# Shaping a minibinder for a DUF2845 domain-containing protein

The starting design is a 77-residue minibinder that rests its helix and parts of its sheet against a DUF2845 domain-containing protein from Pseudomonadota.

Starting design: MEIEVKIEKDGDIYIFSFFIKVDGKKYFIEYKIPKRKDKKIFYRGAEMPPPLSEKISEIFDIVTELAYKIFKEKILQ

Target: MKKALARTAACLALCAAAGLANAAPQCSGEAVSRAKKLLTFHFGEDDRIRIRPDVKELPPIRNPANKKQQFKVLEVWGSVYKGEYRMRLIYFVSGNDCTLMGQEILEYANL

On the binder's helix, D61 forms salt bridges with target R34 and K37, while T64, E65 and Y68 gather around target F41. Binder Y31, Y43 and F60 meet the target's strand running from T99 to Y108.

Every structure and outcome here comes from computation, not from measurement. Each trial alters the parent sequence, meaning the best design so far. Residues belong to the binder unless marked as the target's.

## Trial 1

What do P50->R and F60->T do, given that loop residue P50 touches target M101 and helical F60 covers target L100, M101 and G102?

The pair is predicted to be strongly deleterious, and no reliable bound arrangement emerges. Threonine probably covers too little of the strand, though the new loop charge may also matter.

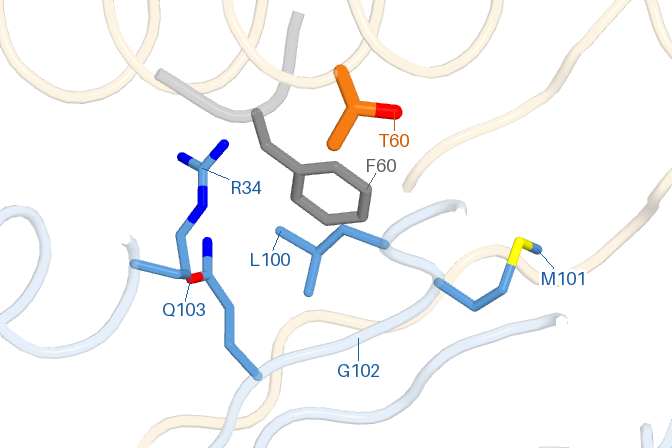
F60->T near target R34 and L100 to Q103, with the old side chain gray, the new one orange and target residues blue. These views use one predicted model apiece and draw its polar contacts as dashes; some don't hold up in repeat predictions, and the text doesn't count them.

## Trial 2

D61 pairs with target R34 and K37, both D61 and E65 touch target F41, and F42 has no lasting contact. How do F42->N, D61->S and E65->S fare?

A strongly deleterious effect is predicted. The binder cannot be placed with confidence, plausibly because serine cannot replace the salt bridges, although no substitution is tested alone.

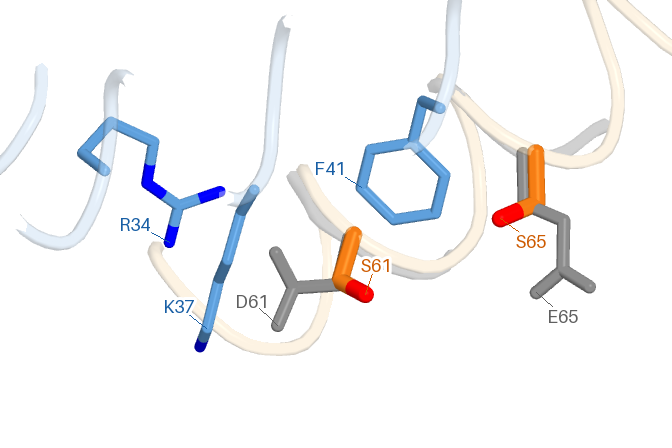
D61->S and E65->S on the earlier pose, with target R34, K37 and F41.

## Trial 3

What follows from P49->I, in a loop grazing target M101, and E65->V, on the helix against target F41?

These are predicted to be deleterious, and the docking becomes uncertain. Losing proline may loosen the loop, and valine generally suits helices poorly.

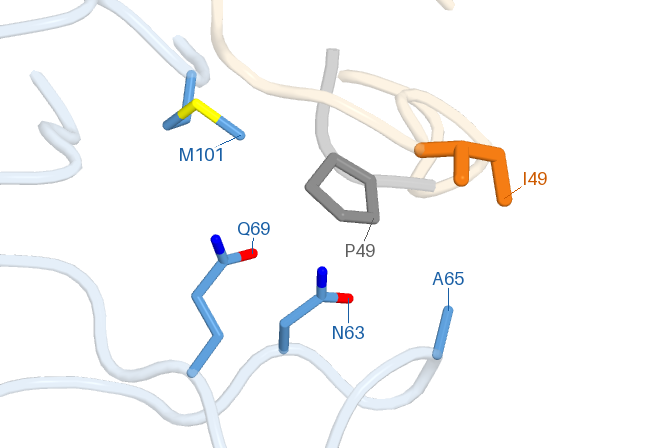
P49->I on the earlier pose, with target N63, A65, Q69 and M101.

## Trial 4

Y43, on the fourth strand, lies against target L38, Q103 and I105. What if Y43->S accompanies D61->E at the salt bridges?

The prediction is strongly deleterious, with no dependable pose. Serine removes a broad ring, while glutamate keeps the charge but may carry it too far out.

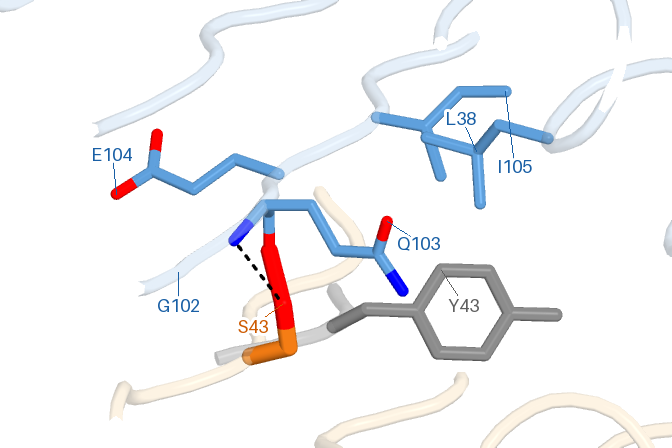
Y43->S with target L38 and G102 to I105.

## Trial 5

How does D61->E, facing target R34 and K37, fare with K72->R, where the lysine skims target H42?

This pair is also predicted to be strongly deleterious, leaving the placement unresolved. D61->E is shared with trial 4, suggesting that the acid's length matters as well as its charge.

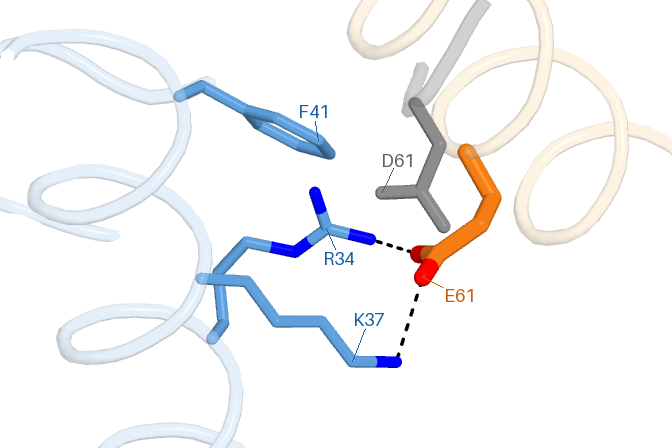
D61->E with target R34, K37 and F41.

## Trial 6

R44 brushes target Q103 from the fourth strand, and F60 covers target L100 to G102. What comes of R44->A and F60->W?

They are predicted to be strongly beneficial, and both enter the parent sequence. W60 keeps the old packing, reaches target Q103 and hydrogen-bonds to the backbone of target L100, while A44 makes no lasting contact. The binder shifts: K72 bonds to the backbone of target H42, and K40, I41 and Y43 release target L106, I105 and L38, respectively. Tryptophan's larger ring and NH donor offer a likely explanation, though alanine may contribute.

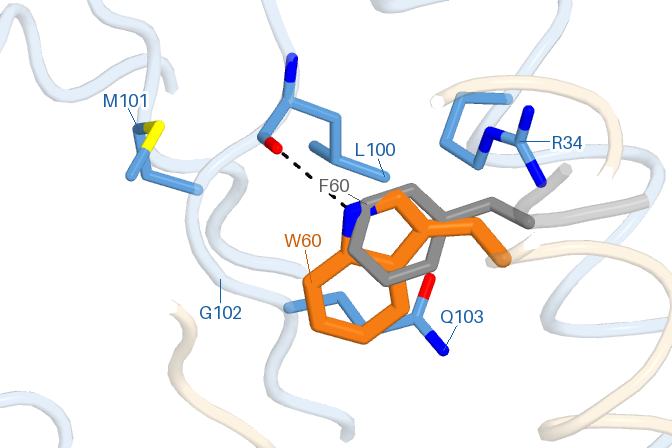
F60->W with target R34 and L100 to Q103.

## Trial 7

Y31 hydrogen-bonds to target Q103 from the third strand, while P49 now lacks a regular partner. What happens with Y31->N and P49->W?

The result is predicted to be strongly deleterious. N31 scarcely reaches target Q103 and W49 finds no partner, although T64 gains a hydrogen bond to target R34. Asparagine seems too short to stand in for tyrosine.

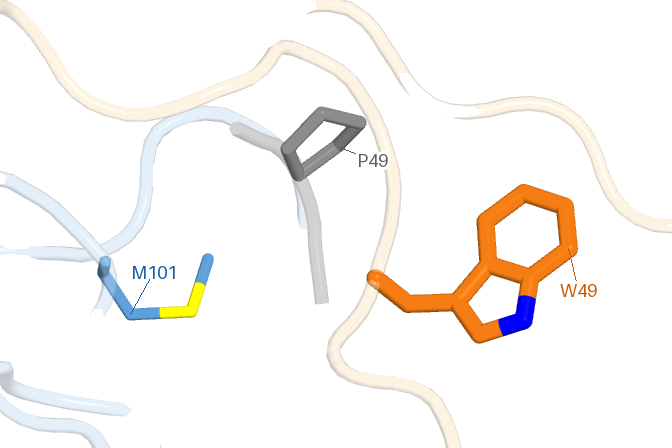
P49->W with target M101.

## Trial 8

What if Y31->N, at the bond to target Q103, comes instead with E47->Q, at a strand position without stable contact?

This combination is predicted to be deleterious. N31 only grazes target Q103, as Q47 does target M101. T64 gains a hydrogen bond to target R34, but Y68 loses one to target H42. Losing Y31 is the common suspect, and the milder setback hints that W49 carries its own cost.

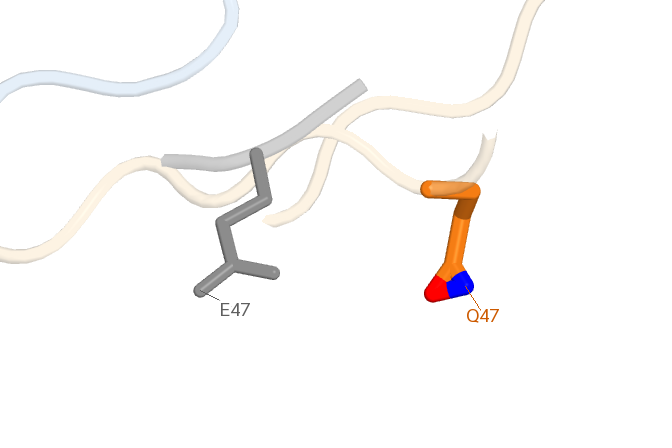
E47->Q with the old binder on the new pose and no target residue near enough to draw.

## Trial 9

Y31 bonds to target Q103, while helical I56 and E65 touch target T99 and F41, respectively. What do Y31->D, I56->Y and E65->S bring?

Together they are predicted to be strongly deleterious. No trustworthy pose remains to separate the causes, though aspartate probably shares asparagine's lack of reach.

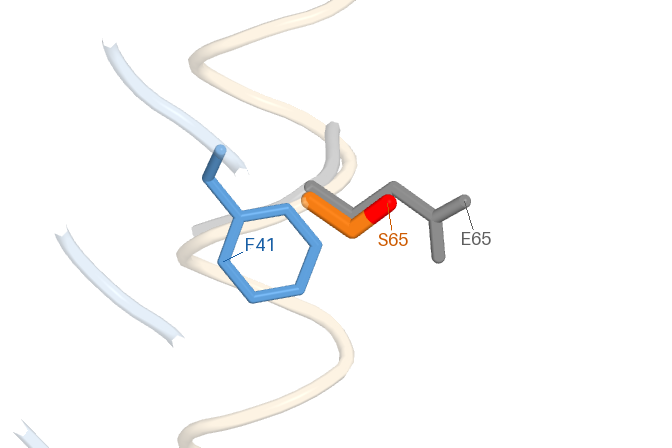
E65->S on the earlier pose, with target F41.

## Trial 10

How do A46->Q, I56->F and E65->Y fare, where A46 skims target M101 and the other two rest on target T99 and F41?

The predicted effect is strongly deleterious. Each keeps its partner, but P50 leaves target M101 and K72 loses a hydrogen bond to the backbone of target F41. The extra bulk may disturb the fit nearby.

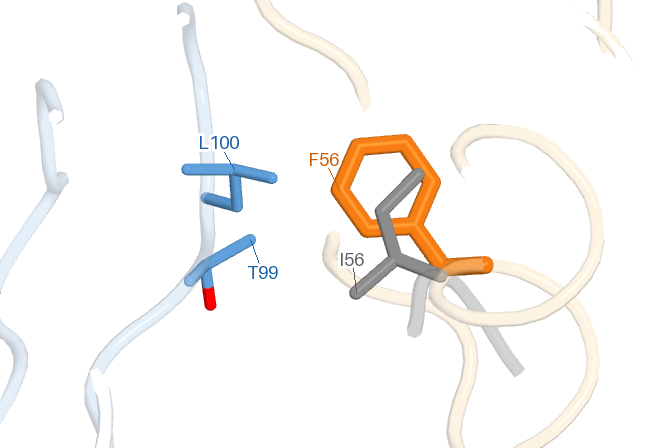
I56->F with target T99 and L100.

## Trial 11

F28 has no lasting contact, while A46 and loop residue M48 brush target M101. What results from F28->M, A46->I and M48->Y?

The set is predicted to be deleterious. M28 stays out of contact and Y48 remains marginal. I46 and F42 settle against target M101 and L38, and backbone hydrogen bonds join F42, A44 and I46 to target I105, Q103 and M101. These gains do not explain the outcome.

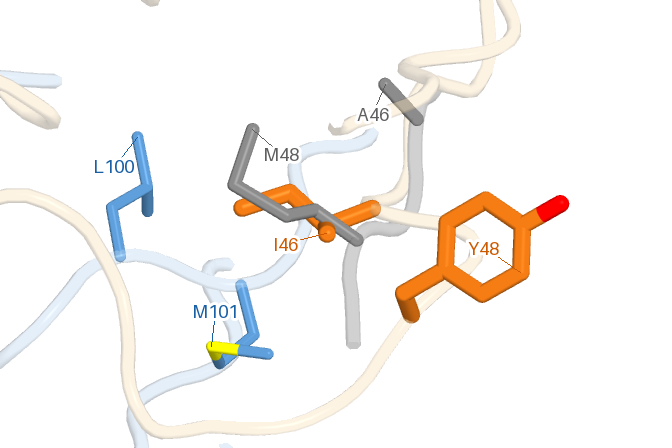
M48->Y and A46->I with target L100 and M101, the old binder overlaid on the new pose.

## Trial 12

Neither I41 nor G45, both on the fourth strand, consistently touches the target. What do I41->Y and G45->M change?

They are predicted to be beneficial and are carried forward. Y41 hydrogen-bonds to target E104 and lies against it and target L106, while M45 reaches the nonpolar target F71 and I90. The binder shifts, P50 leaves target M101, and the backbones of K40, F42 and A44 pair with target E107, I105 and Q103. Since similar pairing does not rescue trial 11, the new side-chain packing probably matters.

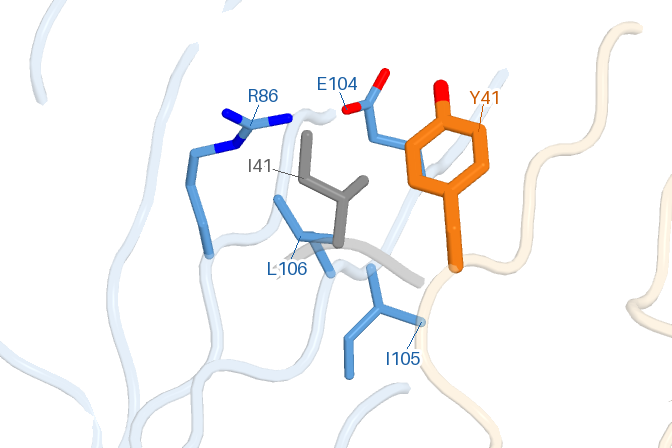
I41->Y with target R86 and E104 to L106, the old binder overlaid on the new pose.

## Trial 13

Y31 bonds to target Q103, Y43 now rests on target E104, and A46 meets target M101 through packing and backbone pairing. What about Y31->N, Y43->L and A46->Y?

A strongly deleterious outcome is predicted. N31 and Y46 lose contact, and Y41 gives up target E104 to K40, which leaves target E107. The backbones of Y41 and L43 now pair with target I105 and Q103, suggesting that the strand has slipped by one residue into a poorer alignment.

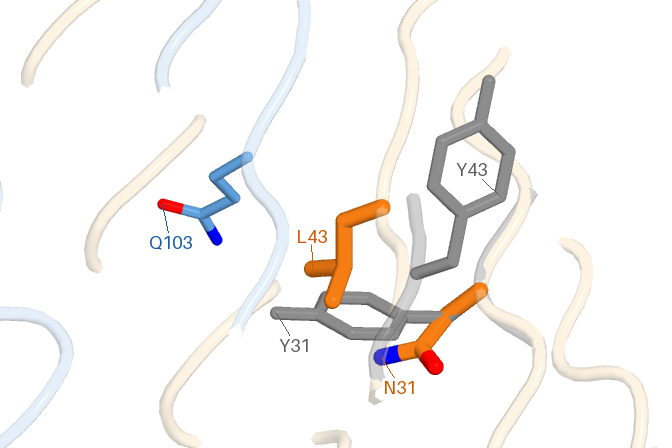
Y43->L and Y31->N with target Q103, the old binder overlaid on the new pose.

## Trial 14

A44 pairs with target Q103, loop residue L52 nestles among target F92, T99 and M101, and W60 spans target L100 to Q103. How do A44->G, L52->R and W60->M fare?

They are predicted to be strongly deleterious. G44 keeps its backbone bond, but R52 disengages, M60 retains only packing with target L100, and M48 leaves target M101. Lost nonpolar coverage likely outweighs new contacts with target loop residues I61 and P64.

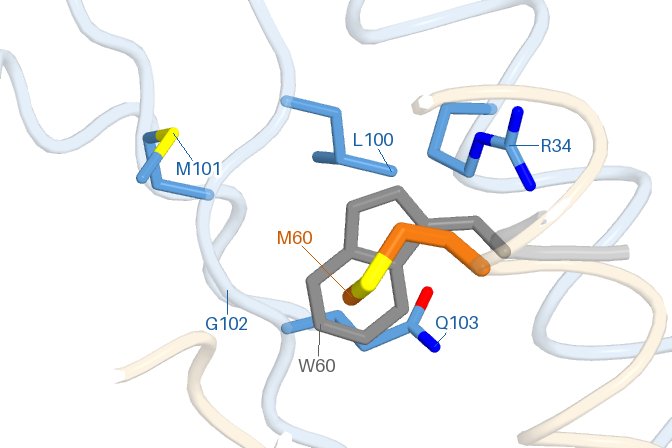
W60->M with target R34 and L100 to Q103.

## Trial 15

Near the helix's end, K72 grazes target F41 and H42, and L76 has no regular partner. What do K72->R and L76->S do?

The pair is predicted to be neutral, so the parent sequence stays. R72 hydrogen-bonds to the backbone of target F41, and S76 remains free. The bond may add little, or serine may offset it.

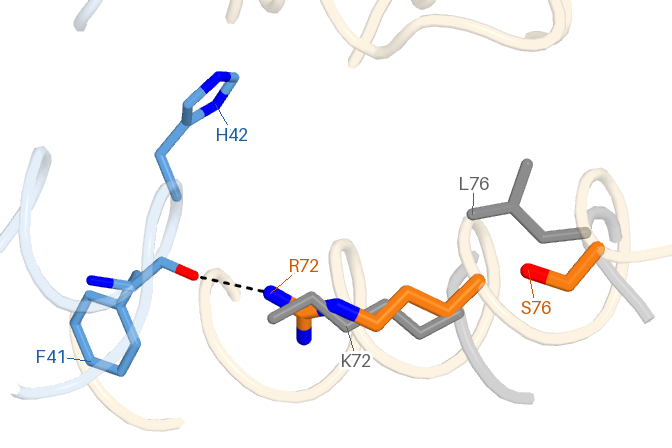
K72->R and L76->S with target F41 and H42.

## Trial 16

K40 pairs with the backbone of target E107, F42 touches target H42 and I105, and K72 skims target F41 and H42. What follows from K40->S, F42->A and K72->R?

The combination is predicted to be beneficial, and all three are kept. S40 and A42 preserve the backbone pairing, S40 adds hydrogen bonds to target H42 and E107, and R72 bonds to the backbones of target F41 and H42. Smaller side chains may make room for this polar network, though no single substitution can be credited.

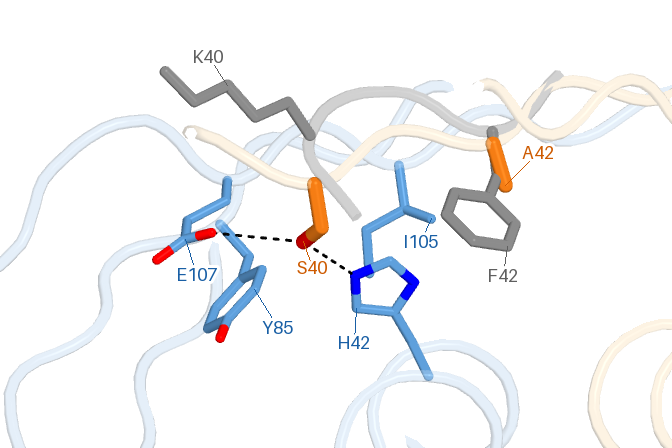
K40->S and F42->A with target H42, Y85, I105 and E107.

## The resulting design

The best design overall comes from trial 16: MEIEVKIEKDGDIYIFSFFIKVDGKKYFIEYKIPKRKDKSYAYAMAEMPPPLSEKISEIWDIVTELAYKIFREKILQ

It carries K40->S, I41->Y, F42->A, R44->A, G45->M, F60->W and K72->R. It is predicted to be far better than the start, with a confidently modelled interface.

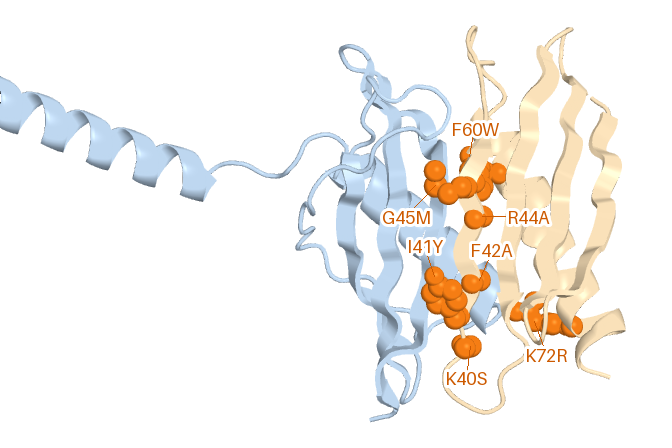
The final complex, with the target pale blue, the binder pale orange and side chains that differ from the start as orange spheres.

## What this target wants

The predictions favor a binder whose backbone at 40, 42, 44 and 46 pairs with target E107, I105, Q103 and M101, with serine at 40 and alanine at the others. Between these small residues, tyrosine at 41 covers target E104 and L106, and methionine at 45 reaches target F71 and I90.

They also favor tryptophan at 60 over target L100 to Q103, leucine at 52 beside target F92, aspartate at 61 facing target R34 and K37, and tyrosine at 31 reaching target Q103. T64, E65, Y68 and R72 enclose target F41 and H42.

Because substitutions come in groups, the warnings are inferences. The predictions argue against shortening 31, replacing the aspartate at 61 even with glutamate, removing the ring at 60, charging 52 or enlarging 46 and 56. Every combination that replaces E65 is also predicted to be deleterious.